# Changing an antibody Fv against MazF

The binder covers a mostly hydrophobic, strand-rich surface of the bacterial toxin MazF, bordered by polar loops and a short helical turn with acidic residues nearby. The long third heavy-chain loop, CDR-H3, lies along the strands, with the light chain alongside.

Target: MVLTTLKGNDVILSQITSQAKFDSYSVPLDQADFTSGGLSQSSRIRPNRLFTADEEIIVYRAGHVSEAKLNEALDRLILILRQP

Starting Fv: VH: QVQLQESGPGLVKPSETLSLTCTVSGGSISSDFSYQGWIRQPPGKGLEWIGSIDDSGTTNYNPSLKSRVTISVDTSKNQFSLKMNSMTAADTAVYYCARVEGDVYLLSGVVVVIRKFYWGQGTLVTVSS VL: QSALTQPPSVSGAPGQRVAISCTGSSADVDDGNSIHWYQQLPRTAPKLLIYGKRFRPSGVPDRFSGSQSGTSASLVITGLQPEDEADYFCQSYEYRGGYEVFGTGTKVTVL

All structures and binding outcomes here are computational estimates, and none has been measured. H: and L: mark the binder's heavy and light chains, numbered sequentially rather than by an antibody scheme; unprefixed residues belong to MazF. Each variant is compared with the running best, initially the starting Fv.

## H:valine 112 to threonine

H:Val112, in CDR-H3, packs against Ile58. The substitution is predicted to reduce affinity sharply. No reliable pose emerges, but threonine is nearly valine's shape, so the likely cost is a hydroxyl in a hydrophobic spot.

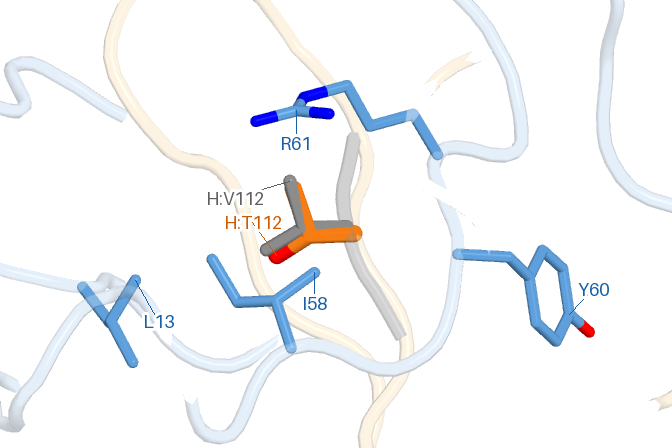
H:valine 112 to threonine near Leu13, Ile58, Tyr60 and Arg61, with the old side chain gray, the new one orange and target residues blue. The close-ups each come from a single predicted structure, whose polar contacts are dashed; the text counts only contacts that most of the models share.

## L:tyrosine 93 to lysine

L:Tyr93, in CDR-L3, rests against Tyr60. With this change, the binder is expected to bind much less strongly. Lysine still reaches Tyr60, but framework residue L:Tyr51 loses Ile57. A flexible, charged chain probably supports Tyr60 less well than a ring.

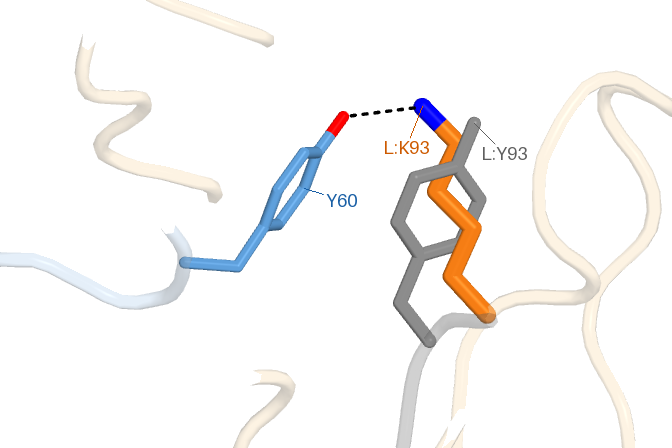
L:tyrosine 93 to lysine beside Tyr60.

## H:leucine 107 to isoleucine

H:Leu107, in CDR-H3, contacts Leu3, Val11 and Leu13. The change badly hurts modelled binding. Isoleucine trades Leu3 for Ile58, and L:Tyr51 again leaves Ile57. Both side chains are hydrophobic, so branching nearer the backbone may be the problem.

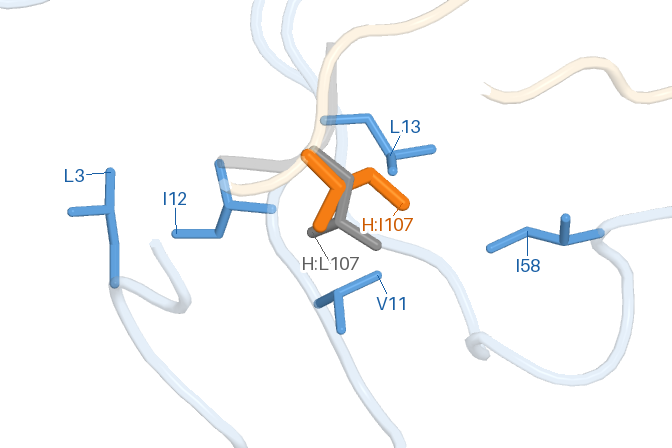
H:leucine 107 to isoleucine among Leu3, Val11, Leu13 and Ile58.

## L:phenylalanine 55 to threonine

L:Phe55, in CDR-L2, lies against Glu56 and Ile57. The substitution is roughly neutral for predicted affinity, and the running best stays. Threonine only grazes Glu56, suggesting that the ring's packing is dispensable here.

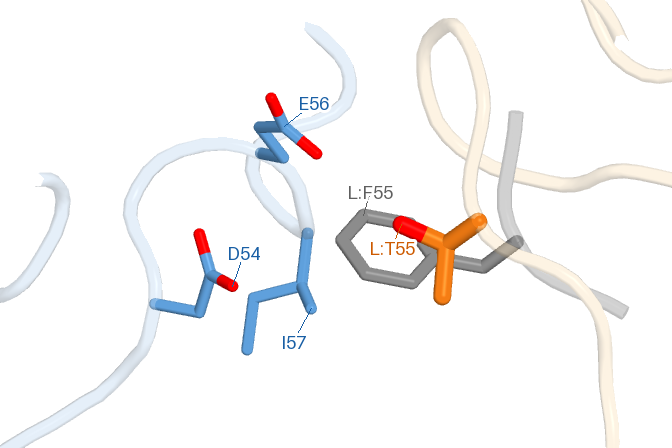
L:phenylalanine 55 to threonine near Asp54, Glu56 and Ile57.

## H:aspartate 55 to serine, H:glycine 109 to asparagine, H:isoleucine 114 to proline, L:tyrosine 93 to arginine

H:Asp55, in CDR-H2, hydrogen-bonds to Gln41. In CDR-H3, H:Gly109 pairs with Val65 backbone to backbone and H:Ile114 touches Ile57, while L:Tyr93 meets Tyr60. This variant is expected to bind far less strongly.

Asparagine and proline keep those contacts, but serine loses the hydrogen bond and arginine finds no stable partner. Backbone bonds from H:Val113 to Val59 and L:Ser34 to Ile58 disappear, though L:Ser34 gains a bond to Val59. Proline may distort the strand pairing, but no change is isolated.

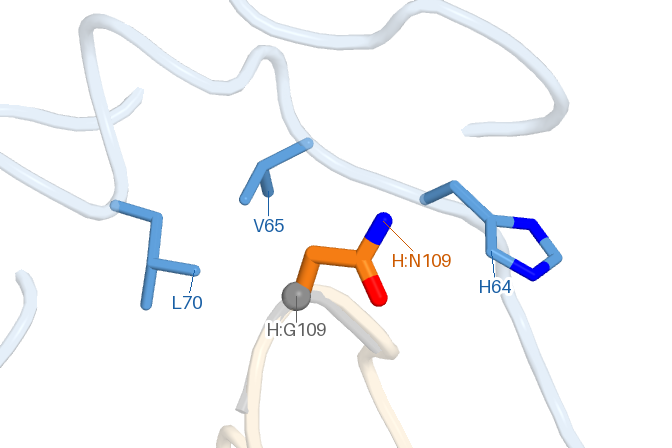
H:glycine 109 to asparagine near His64, Val65 and Leu70.

## H:valine 113 to asparagine, H:isoleucine 114 to leucine, L:phenylalanine 55 to lysine, L:proline 57 to leucine

H:Val113 pairs with the backbone of Val59 and Tyr60 and packs against the latter. H:Ile114 and L:Phe55 share Ile57; L:Pro57, in CDR-L2, has no persistent contact. Together the changes severely hurt predicted binding. The pose is too uncertain to interpret, though removing neighboring strand-favoring side chains could loosen CDR-H3.

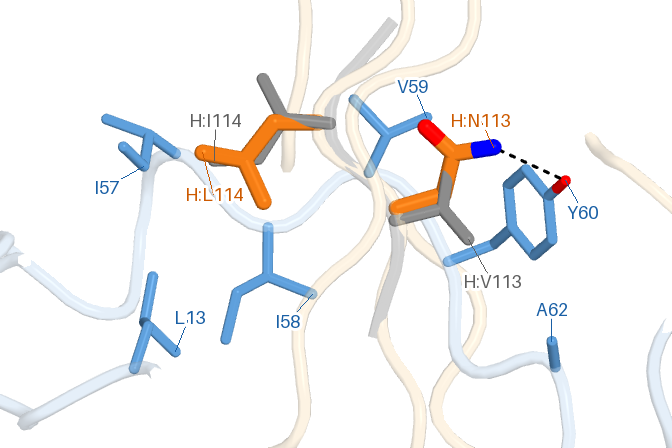
H:valine 113 to asparagine and H:isoleucine 114 to leucine near Ile57, Ile58, Val59 and Tyr60.

## H:tyrosine 105 to threonine, H:leucine 106 to tyrosine, H:serine 108 to alanine, H:valine 113 to alanine

Within CDR-H3, H:Tyr105 covers Leu13, Ser14, Gln15 and Phe51. H:Leu106 bonds to the Ser14 backbone and nestles among Ile16, Ile45 and Val65. H:Ser108 brushes the N-terminus and Leu70, and H:Val113 holds Val59 and Tyr60. The substitutions greatly reduce computed affinity. No dependable pose results; tyrosine may overfill the leucine's pocket, but the effects cannot be separated.

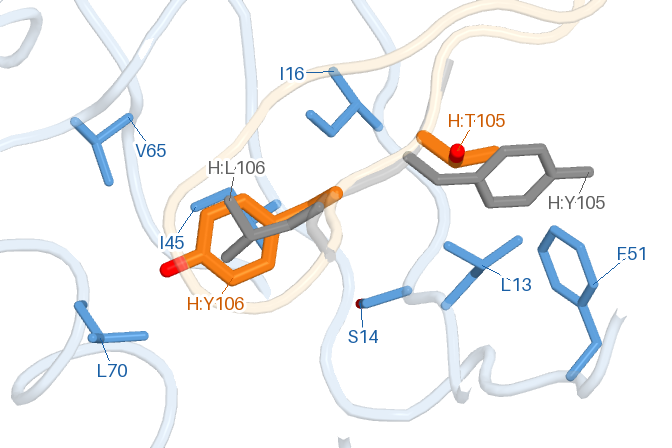
H:leucine 106 to tyrosine and H:tyrosine 105 to threonine near Leu13, Ile16, Ile45, Phe51 and Val65.

## L:tyrosine 95 to leucine

L:Tyr95, in CDR-L3, also packs against Tyr60. With leucine, the binder is expected to bind less strongly. That contact survives, but L:Tyr51 loses Ile57. Tyrosine's flat ring may seat the light chain better.

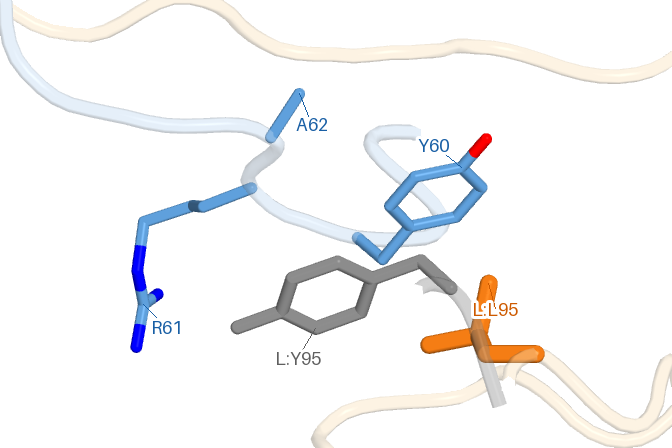
L:tyrosine 95 to leucine near Tyr60, Arg61 and Ala62.

## L:histidine 36 to phenylalanine

L:His36, in CDR-L1, scarcely reaches Val59. The change helps predicted binding and joins the running best. Phenylalanine packs against Val59, probably because a larger, nonpolar ring suits that hydrophobic side chain.

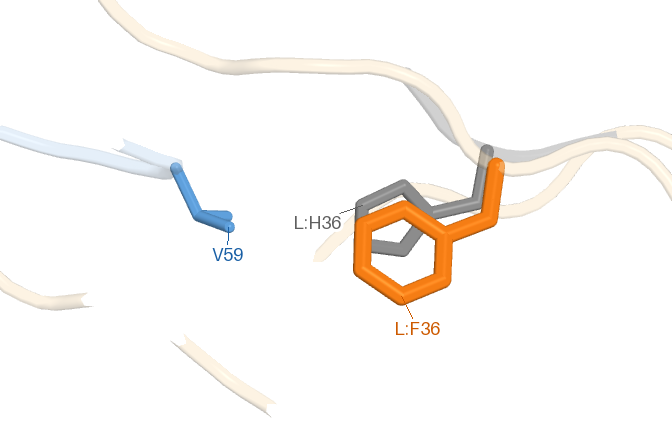
L:histidine 36 to phenylalanine beside Val59.

## H:tyrosine 105 to tryptophan, H:leucine 106 to valine, L:lysine 53 to histidine, L:tyrosine 95 to tryptophan

H:Tyr105 spans Leu13 to Gln15 and Phe51, and H:Leu106 reaches Ile16, Ile45 and Val65. L:Lys53, in CDR-L2, shares a backbone bond with Glu56, and L:Tyr95 touches Tyr60. The substitutions markedly reduce predicted affinity.

H:Trp105 keeps its partners, but valine falls short of Ile45 and Val65, histidine loses Glu56, and L:Trp95 moves to Gly37 and Gly38. Backbone bonds to Ile58 and Val59 also go. These losses, which cannot be pinned on one change, apparently outweigh new hydrogen bonds to Ser18 and Gln19.

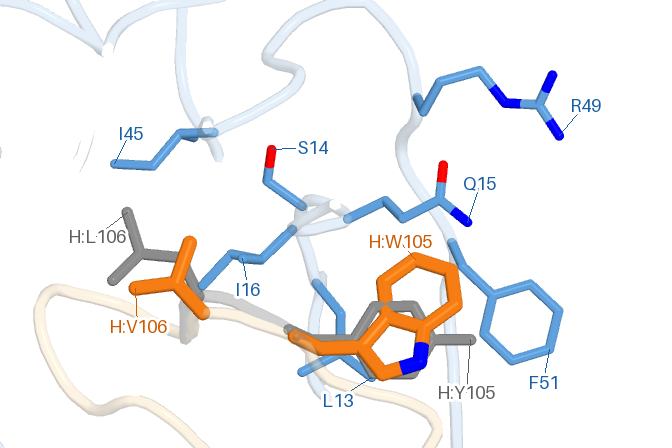
H:leucine 106 to valine and H:tyrosine 105 to tryptophan near Leu13, Ser14, Ile16, Ile45 and Phe51.

## L:glutamate 100 to glutamine

L:Glu100, in CDR-L3, has no lasting target contact. This variant is expected to bind much less strongly. Glutamine makes no contact either. H:Arg115 gains a hydrogen bond to Tyr60, but L:Ser34 loses Ile58, L:Tyr51 loses Ile57, and L:Arg54 loses its salt bridge to Asp54. The effect seems indirect, perhaps through the charge's role in organizing the loops.

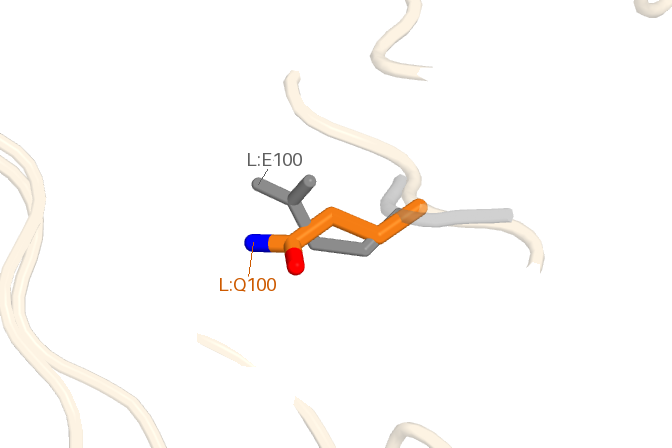
L:glutamate 100 to glutamine, with the old binder superimposed on the new pose and no target residue near enough to draw.

## H:valine 111 to serine

H:Val111, in CDR-H3, sits among Ile16, Phe34, Leu39 and Ala62, with backbone bonds to Ala62 and Gly63. The change hurts modelled binding. Serine keeps those bonds and adds one to Gly63, while L:Asp28 gains Tyr60 and Arg61. The hydrophobic packing vanishes, however, and probably matters more.

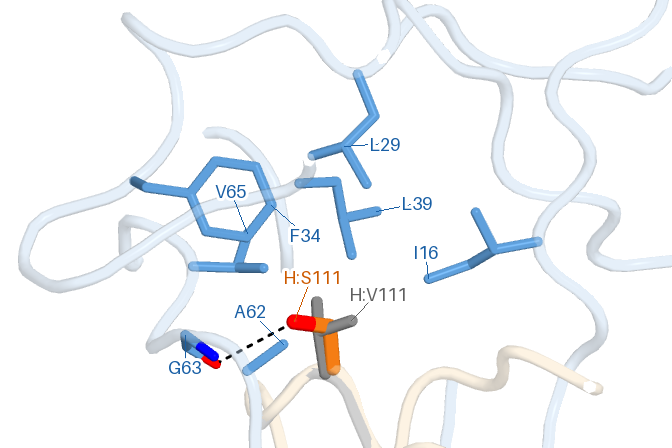
H:valine 111 to serine among Ile16, Phe34, Leu39, Ala62 and Gly63.

## H:serine 30 to phenylalanine, H:aspartate 32 to isoleucine, H:isoleucine 114 to methionine, L:phenylalanine 36 to leucine

In CDR-H1, H:Ser30 bonds through its backbone to Gln19, and H:Asp32 hydrogen-bonds to Thr17 and Ser18. H:Ile114 touches Ile57, and L:Phe36 touches Val59. The substitutions strongly reduce computed affinity.

These hydrogen bonds vanish, leucine loses Val59, and other light-chain packing on Glu56, Ile57 and Val59 goes, although methionine adds Ile58. Hydrophobic side chains probably suit the polar patch poorly, but they are not tested alone.

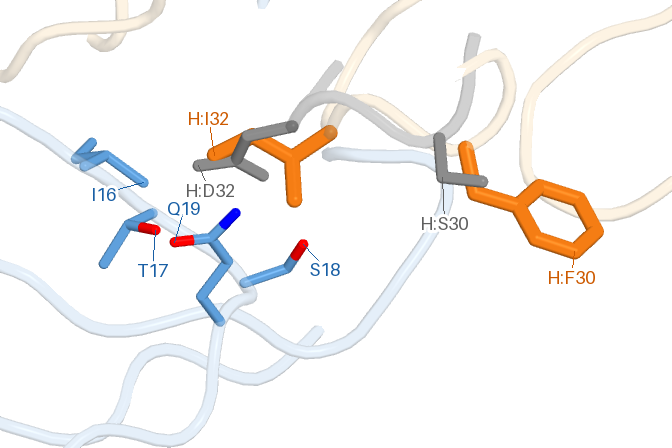
H:aspartate 32 to isoleucine and H:serine 30 to phenylalanine near Thr17, Ser18 and Gln19.

## H:aspartate 55 to asparagine, H:tyrosine 105 to serine, H:glycine 109 to asparagine, L:glycine 32 to asparagine

H:Asp55 bonds to Gln41, H:Tyr105 covers Leu13 to Gln15 and Phe51, and H:Gly109 pairs with Val65. L:Gly32, in CDR-L1, skims Val59 to Arg61. This variant is expected to bind more strongly and becomes the running best.

H:Asn55 bonds to both Ser18 and Gln41, L:Asn32 bonds to Arg61, and H:Ile114 gains Ile58. Serine retains Leu13 and Phe51, and H:Asn109 retains Val65. The added hydrogen bonds plausibly help, but credit belongs to the set.

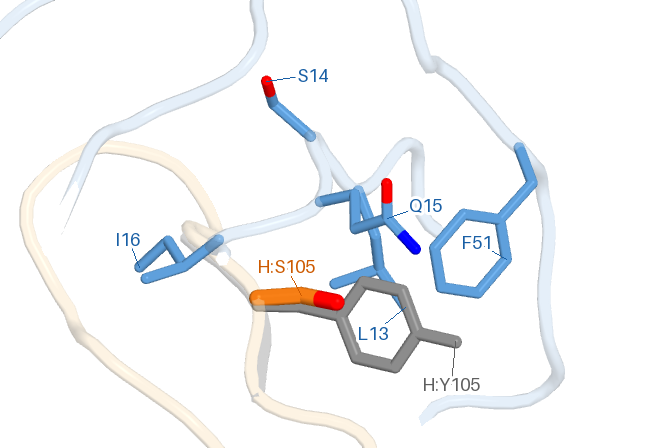
H:tyrosine 105 to serine near Leu13, Ser14, Gln15 and Phe51.

## L:phenylalanine 55 to lysine

L:Phe55 now lies against Asp54, Glu56 and Ile57. The change badly hurts predicted binding. Lysine forms a salt bridge with Asp54, and CDR-L1 gains contacts with Tyr60 and Arg61, but L:Arg54 loses its Asp54 bridge and Glu56 packing. Since threonine was tolerated earlier, competition between adjacent positive charges is a likelier cause than losing the ring.

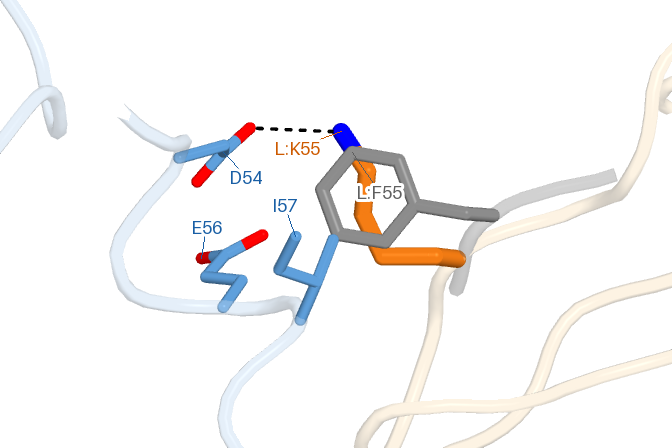
L:phenylalanine 55 to lysine near Asp54, Glu56 and Ile57.

## H:glycine 102 to aspartate

H:Gly102, in CDR-H3, makes no consistent target contact. The substitution enhances predicted affinity and is kept. Aspartate only brushes Tyr60, so contacts do not explain the gain; replacing glycine may steady the loop.

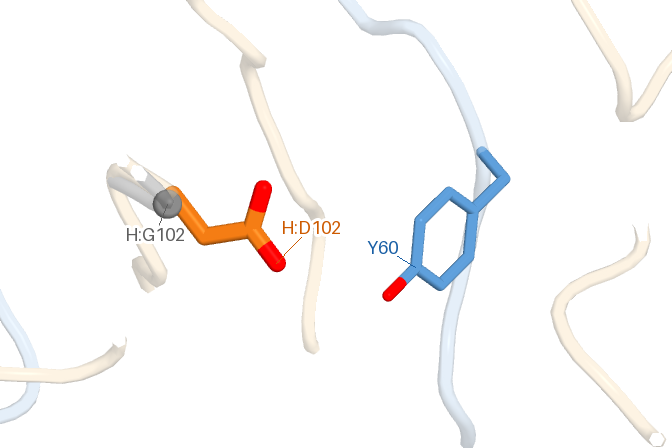
H:glycine 102 to aspartate near Tyr60.

## The resulting design

The best design overall carries H:Asn55, H:Asp102, H:Ser105, H:Asn109, L:Asn32 and L:Phe36. It is predicted to bind far better than the start, with a confidently modelled interface.

Final Fv: VH: QVQLQESGPGLVKPSETLSLTCTVSGGSISSDFSYQGWIRQPPGKGLEWIGSIDNSGTTNYNPSLKSRVTISVDTSKNQFSLKMNSMTAADTAVYYCARVEDDVSLLSNVVVVIRKFYWGQGTLVTVSS VL: QSALTQPPSVSGAPGQRVAISCTGSSADVDDNNSIFWYQQLPRTAPKLLIYGKRFRPSGVPDRFSGSQSGTSASLVITGLQPEDEADYFCQSYEYRGGYEVFGTGTKVTVL

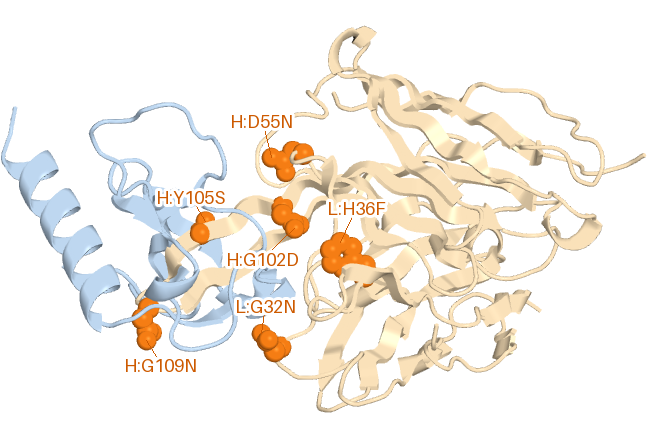
The final complex, with MazF pale blue, the binder pale orange and changed side chains as orange spheres.

## What MazF wants from a binder

The predictions favor an extended CDR-H3 that pairs with the backbone at Ser14, Ile16, Val59, Tyr60, Ala62, Gly63 and Val65. Its hydrophobic side chains need to fit closely: H:Leu107 against Val11 and Leu13, H:Val111 in the pocket by Phe34, and H:Val112 against Ile58. H:Leu106, H:Val113 and H:Ile114 also seem worth keeping, though they change only in combinations. H:Tyr105 can give way to serine, at least with its accompanying changes.

On the light chain, the models prefer aromatic rings, with L:Phe36 at Val59 and L:Tyr93 and L:Tyr95 at Tyr60. Polar partners appear to suit the edges: H:Asp32 and H:Asn55 around Ser18, L:Asn32 at Arg61, and L:Arg54 at Asp54 and Glu56. Acidic H:Asp102 and L:Glu100 are favored despite little or no direct contact.

The predictions argue against polar replacements for H:Val111 or H:Val112, altered branching at H:Leu107, lysine in place of L:Tyr93, and a second positive charge next to L:Arg54.